# Shaping a minibinder to a beetle lipid-recognition protein

How can a small helical protein grip a surface where greasy, polar and charged side chains lie side by side? That is the problem posed by the strands and loops of this site on the MD-2-related lipid-recognition domain-containing protein from Zophobas morio.

Target sequence: MPIPNPKIIFAIIYFSYMISVRATNVTQCTLFTDVPVPDNVEIGNCDEPPCIVPINSTINIAMNFTSPRTLGNIFPIAIGDTFNSVINFPLEEEDACDGIVNTECPLEEGEDVEYKSQISVSSDFGEIYFSLEYYLFDRDAENFFECFKVDIQMVLTD

Starting minibinder, 69 residues: NLLYELVQPVKKADSLNKEELEEALKYVENLRERFKKIAGFVDKYTYETFEIQYKAFKKKIIRKIKEKQ

Nothing here is measured: all structures and binding effects are computational predictions. Each round mutates only the binder, starting from the best design so far, and is judged against that design. Mutations carry forward only where stated.

## The amino terminus and the flanks of helix 3

Round 1 changes Asn1 to Glu, Phe57 to Trp and Lys59 to Tyr. Asn1 and Lys59 hydrogen-bond to the target backbone at Val86 and Glu142, respectively, and Phe57 touches target Phe32. Is the target predicted to be held more firmly?

Result: No, far less firmly. The variant has no reliable modelled placement, so contacts cannot explain the loss.

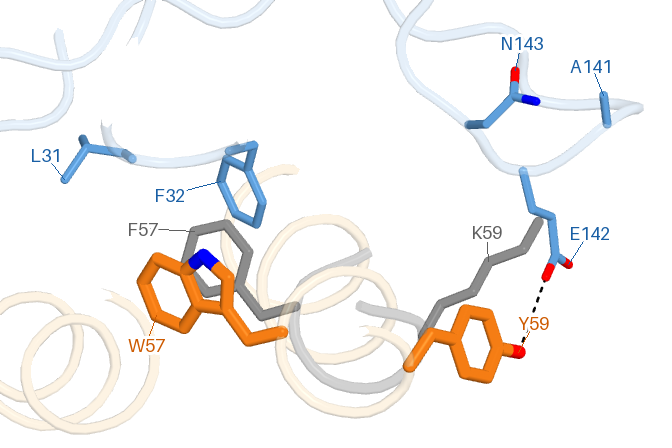
Phe57 to Trp and Lys59 to Tyr, old side chains gray and new orange, with target Phe32 and Glu142 in blue. Dashes in these pictures mark polar contacts in a single prediction; the discussion ignores those that don't recur across predictions.

Round 2 changes Asn1 to Asp, Tyr45 to His and Lys59 to Pro. Asn1 and Lys59 make those backbone bonds, while Tyr45 lies against target Phe75, Pro90 and Glu94. Is this harmful or helpful?

Result: Very harmful, as computed, with no dependable pose. Proline may disrupt helix 3, though its effect is not isolated.

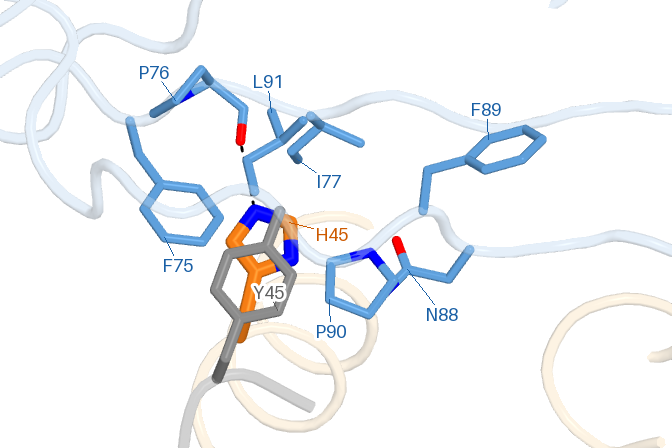
Tyr45 to His, with target Phe75 and Pro90.

Round 3 changes Val10 to Ala and Lys59 to Arg. Val10 touches target Leu31, and Lys59 bonds to target Glu142. In what direction, if any, does predicted binding move?

Result: Sharply downward. Arg59 keeps the backbone bond, but Ala10 makes no lasting contact, and binder Lys55 loses its salt bridge to target Glu142. Reduced packing may contribute.

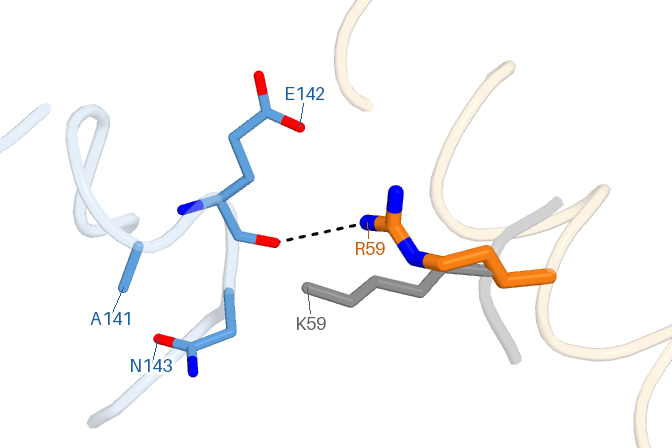
Lys59 to Arg, with target Glu142 and Asn143.

Round 4 changes Tyr45 to Asn, Glu48 to Tyr and Lys59 to Ile. Tyr45 and Glu48 touch target Phe75, Glu48 pairs with target Arg139, and Lys59 bonds to target Glu142. Is the modelled grip firmer?

Result: No, much weaker, and the binder's position is uncertain. Removing the acid beside target Arg139 is one possible cause.

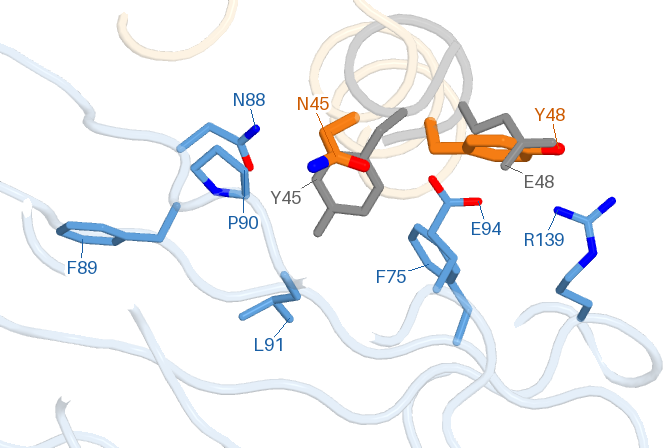
Tyr45 to Asn and Glu48 to Tyr, with target Phe75 and Arg139.

## Around the target's Ile77 and Asn88 strands

Round 5 changes Tyr4 to Phe, Tyr45 to Asn and Thr49 to Val. Tyr4 covers target Asn84, Ser85 and Val86, Tyr45 meets target Phe75, and Thr49 touches target Ile77 and Asn88. Does this harm or help the complex?

Result: It is predicted to harm it. Phe4 and Val49 keep their predecessors' partners, while Asn45 bonds to target Asn88 but leaves Phe75. Binder Leu3, Val10 and Gln53 also lose contacts, suggesting a looser overall fit.

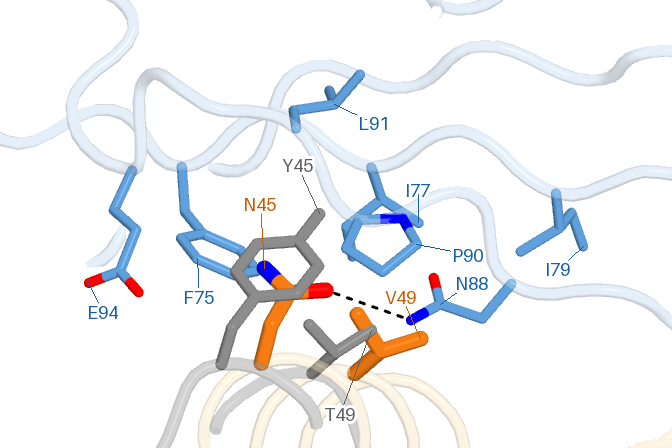
Tyr45 to Asn and Thr49 to Val, with target Ile77, Asn88 and Pro90.

Round 6 changes Tyr4 to Gln and Gln53 to His. Tyr4 lies along target Asn84 through Val86, and Gln53 touches target Ile77 and bonds to Asn88. Which way does computed binding go?

Result: Far downward. Gln4 bonds to the backbone of target Val86 but leaves Asn84 and Ser85, while His53 touches target Phe32 and Ile77. The new bond may be poor compensation for an aromatic ring's broad surface.

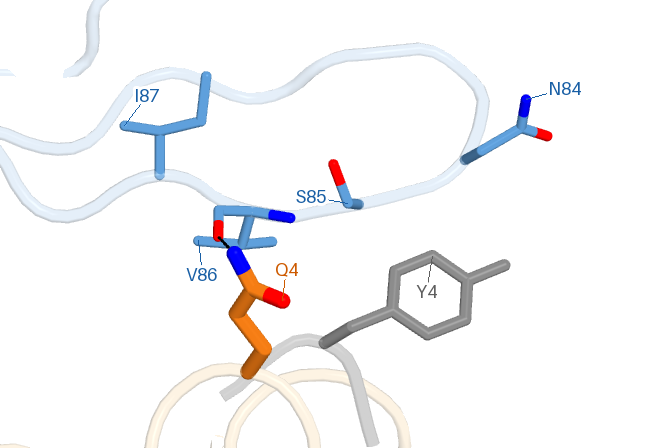
Tyr4 to Gln, with target Asn84, Ser85 and Val86.

Round 7 changes Val7 to Trp, Thr49 to Gln and Lys55 to Asn. Val7 touches target Leu31, Thr49 meets target Ile77 and Asn88, and Lys55 pairs with target Glu142. Is tighter binding expected?

Result: No, far weaker binding, with no trustworthy pose. Crowding by the larger side chains or loss of the positive charge could be responsible.

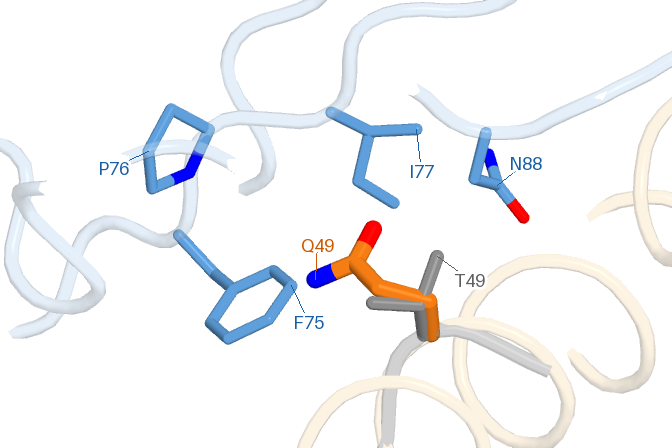
Thr49 to Gln, overlaid on the earlier design's pose, with target Ile77 and Asn88.

Round 8 changes Tyr45 to Val and Arg63 to Lys. Tyr45 spans target Phe75, Pro90 and Glu94, and Arg63 forms a salt bridge with target Asp34. Is the pair harmful or helpful?

Result: Very harmful in the prediction. Val45 reaches only target Glu94, Lys63 finds no stable partner, and binder Asn1 and Leu3 let go of target Val86. These scattered losses may add up.

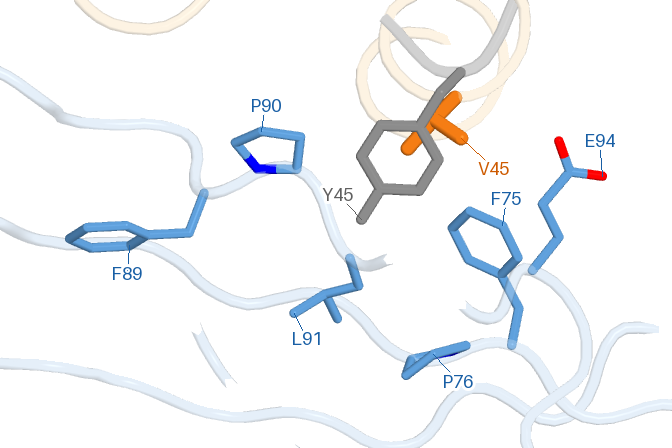
Tyr45 to Val, with target Phe75, Pro90 and Glu94.

## The central face of helix 3

Round 9 changes Gln53 to Leu, Ala56 to Val and Lys59 to Arg. Gln53 meets target Ile77 and Asn88, Ala56 touches target Phe32 and Phe144, and Lys59 bonds to target Glu142. Where does predicted binding move?

Result: Upward, and all three mutations carry forward. Leu53 rests on target Phe32, Val56 on target Phe32 and Phe144, and Arg59 retains the backbone bond. Extra hydrocarbon plausibly shields these aromatic rings from water, though no single mutation can take the credit.

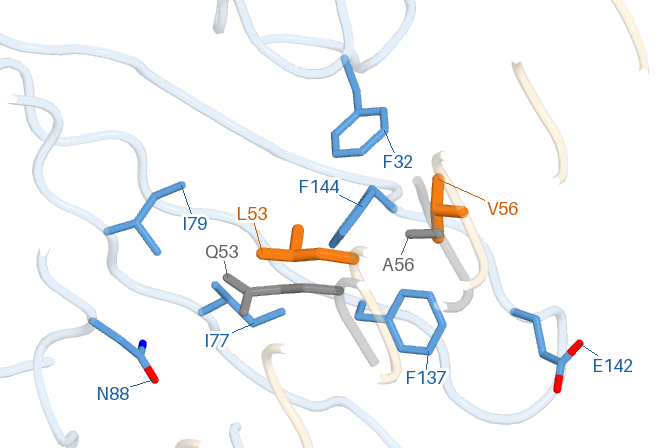
Ala56 to Val and Gln53 to Leu, with target Phe32 and Phe144.

Round 10 changes Phe35 to Met and Thr46 to Asp. Phe35, in helix 2, has no lasting target contact, and Thr46 only grazes target Asn88. Is the target held more firmly in the model?

Result: Yes, more firmly, and both mutations are kept. Asp46 hydrogen-bonds to target Asn88, and binder Leu53 now reaches target Phe144. A carboxylate is a good acceptor for an amide, which may explain the gain, although Met35 could act indirectly from outside the interface.

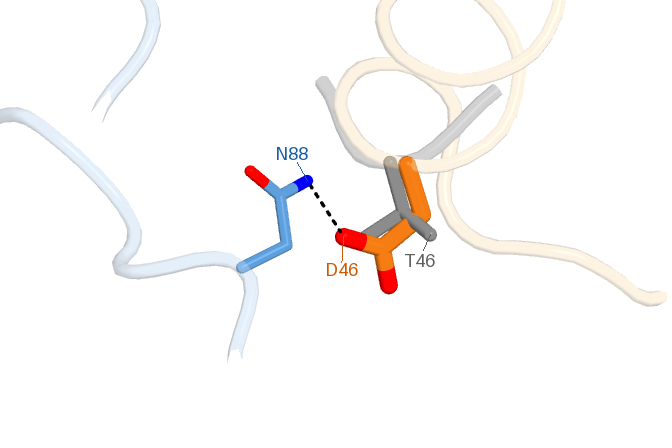
Thr46 to Asp, with target Asn88.

## The start of helix 3 and its neighbours

Round 11 changes Val10 to Ala, Lys37 to Ala and Tyr45 to Asn. Val10 touches target Leu31 and Phe32, and Lys37 has no regular target partner. Tyr45 now contacts target Phe75, Asn88, Pro90, Glu94 and the Pro76 backbone. Is this harmful or helpful?

Result: Neither; it is predicted to be roughly neutral. Ala10 only brushes the target and Ala37 stays clear. New hydrogen bonds, from Asn45 to target Asn88 and binder Asp14 to target Thr33, may offset the lost packing.

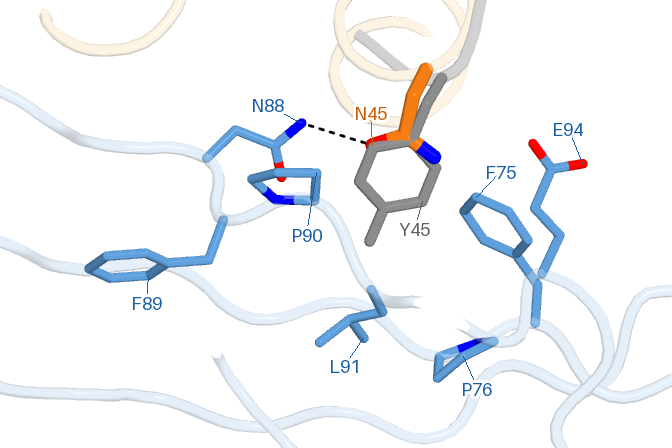
Tyr45 to Asn, with target Phe75, Pro76 and Asn88.

Round 12 changes Phe41 to Tyr, Tyr45 to Asn and Thr49 to Val. Phe41 lies outside the interface, Tyr45 covers target Phe75 and Pro90, and Thr49 touches target Ile77 and bonds to Asn88. Does computed binding shift either way?

Result: It stays about level. Asn45 bonds to target Asn88 and Glu94, Val49 touches target Phe75, Ile77 and Asn88, and Tyr41 remains unengaged. Round 5 shares two of these mutations, so its loss may reflect Phe4 or the earlier background.

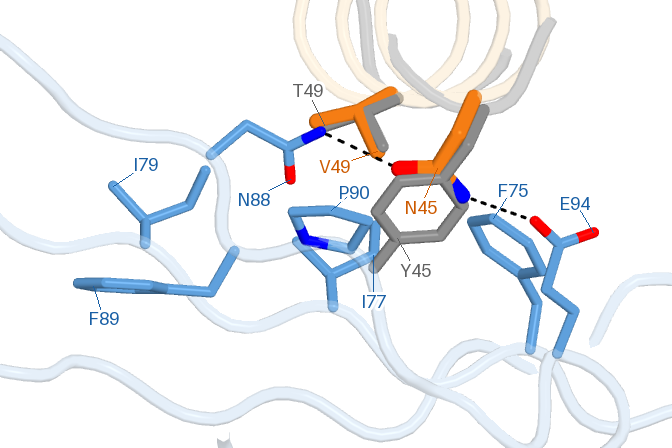
Tyr45 to Asn and Thr49 to Val, with target Ile77, Asn88 and Glu94.

Round 13 changes Glu48 to Trp, Thr49 to Gln and Leu53 to Gly. Glu48 pairs with target Arg139, Thr49 bonds to target Asn88, and Leu53 touches target Phe32 and Phe144. Is the predicted hold firmer?

Result: No, far weaker, and no convincing arrangement emerges. Tryptophan cannot form the salt bridge, and glycine offers little packing and tends to destabilize helices, so several causes are plausible.

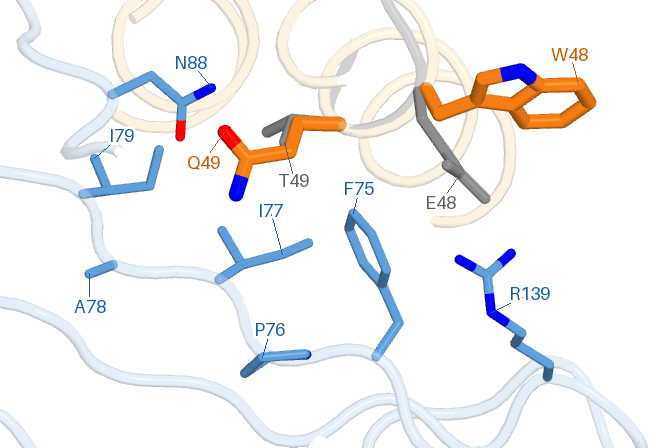
Glu48 to Trp and Thr49 to Gln, overlaid on the earlier design's pose, with target Asn88 and Arg139.

Round 14 changes Glu19 to Gln, Asp43 to Glu and Tyr45 to Asn. Only Tyr45 consistently touches the target, around its Phe75 and Pro90. Does the modelled complex suffer or benefit?

Result: Neither, to any clear degree. Asn45 again bonds to target Asn88, while Gln19 and Glu43 stay off the interface. In this background, a small hydrogen-bonding residue can apparently stand in for the ring.

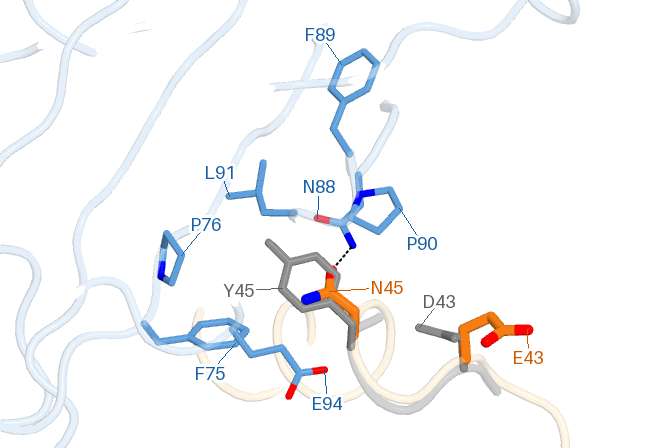
Tyr45 to Asn and Asp43 to Glu, with target Phe75, Asn88 and Pro90.

Round 15 changes Tyr45 to Phe, Glu48 to Lys and Leu53 to Ala. Tyr45 bonds to the backbone of target Pro76, Glu48 pairs with target Arg139, and Leu53 meets target Phe32 and Phe144. In what direction is binding expected to move?

Result: Steeply downward. Lys48 pairs with target Glu94 but sits near the positive target Arg139. Phe45 retains only target Pro90, and Ala53 only target Phe32. Repulsion and thinner packing may both contribute.

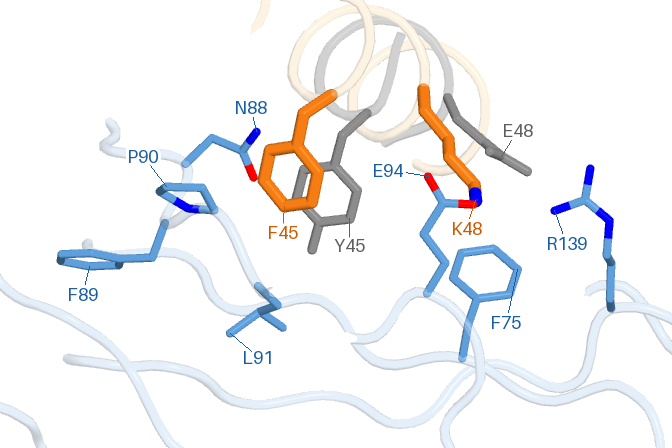
Tyr45 to Phe and Glu48 to Lys, with target Pro90, Glu94 and Arg139.

## The target's aromatic patch and its borders

Round 16 changes Lys11 to Asn, Lys55 to His and Val56 to Ile. The lysines pair with target Asp81 and Glu142, respectively, and Val56 touches target Phe32, Phe137 and Phe144. Is computed binding firmer?

Result: No, much weaker. Ile56 keeps the same aromatic partners, but Asn11 only skims the target and His55 disengages. The lost salt bridges seem the likelier cause.

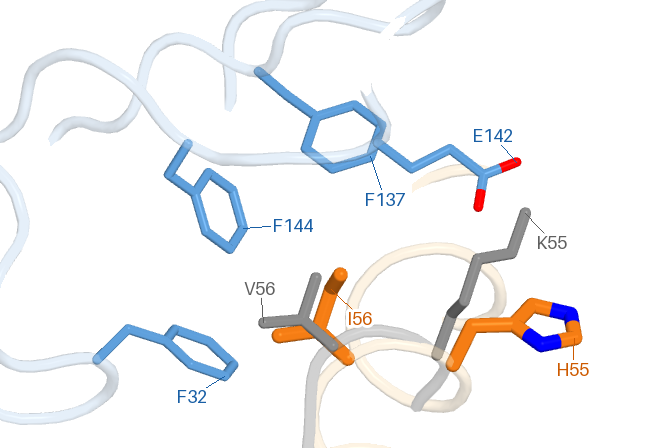
Val56 to Ile and Lys55 to His, with target Phe32, Glu142 and Phe144.

Round 17 changes Ile52 to Trp, Leu53 to Ile and Arg59 to Met. Ile52 nestles among target Phe75, Ile77, Phe137 and Phe144, Leu53 touches target Phe32 and Phe144, and Arg59 bonds to target Glu142 and Asn143. Is this harmful or helpful?

Result: It is predicted to be very harmful. Trp52 trades target Ile77 and Phe144 for the charged Arg139 and Glu142, Ile53 keeps only target Phe32, and Met59 loses the hydrogen bonds. Shape and polar anchoring probably matter alongside greasiness.

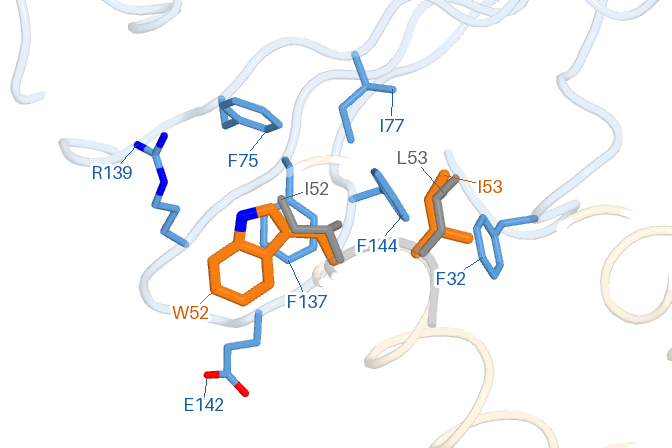
Ile52 to Trp and Leu53 to Ile, with target Phe32, Ile77, Phe137 and Phe144.

Round 18 changes Leu3 to Trp, Tyr45 to His and Thr49 to Phe. All three old residues touch target Asn88, and they also meet target Val86, Phe75 and Ile77, respectively. Which way does predicted binding move?

Result: Far downward. Trp3 keeps only target Val86, and His45 only target Glu94. Phe49 reaches target Ile79 but loses the hydrogen bond to Asn88. The bulky rings may fit poorly against these strands.

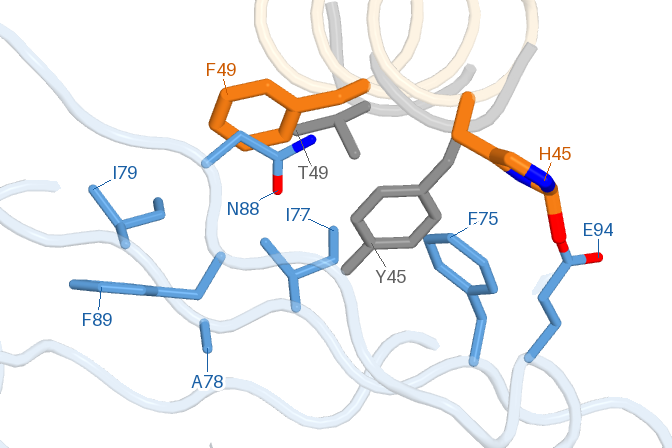
Tyr45 to His and Thr49 to Phe, with target Ile79, Asn88 and Glu94.

## The whole interface

The best design overall comes from round 10 and is predicted to bind far better than the start. It carries Phe35 to Met, Thr46 to Asp, Gln53 to Leu, Ala56 to Val and Lys59 to Arg.

Final sequence: NLLYELVQPVKKADSLNKEELEEALKYVENLRERMKKIAGFVDKYDYETFEILYKVFKRKIIRKIKEKQ

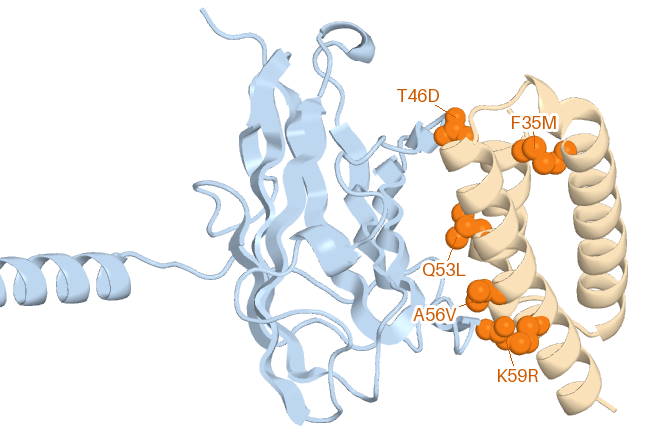
The final complex, target pale blue and binder pale orange, with side chains that differ from the start as orange spheres.

What does this target want from a binder? Because the mutations come in groups, preferences at single positions are inferences. The predictions favor medium-sized aliphatic side chains on helix 3, with Ile52, Leu53 and Val56 covering the patch formed by target Phe32, Phe75, Ile77, Phe137 and Phe144. Helix 1 adds Leu3, Tyr4 and Val7 around target Val86.

Around that core, they favor matched polar partners: binder Asp46 and Thr49 for target Asn88, binder Glu48 for target Arg139, binder Lys11 for target Asp81, and binder Lys55 and Arg59 for the side chain and backbone of target Glu142. Binder position 45 accepts tyrosine or asparagine in the improved design.

The predictions disfavor variants that put bulky rings at binder positions 3, 7, 49 or 52, shrink Leu53, place proline or glycine within helix 3, or remove or reverse the charges that pair with the target's rim.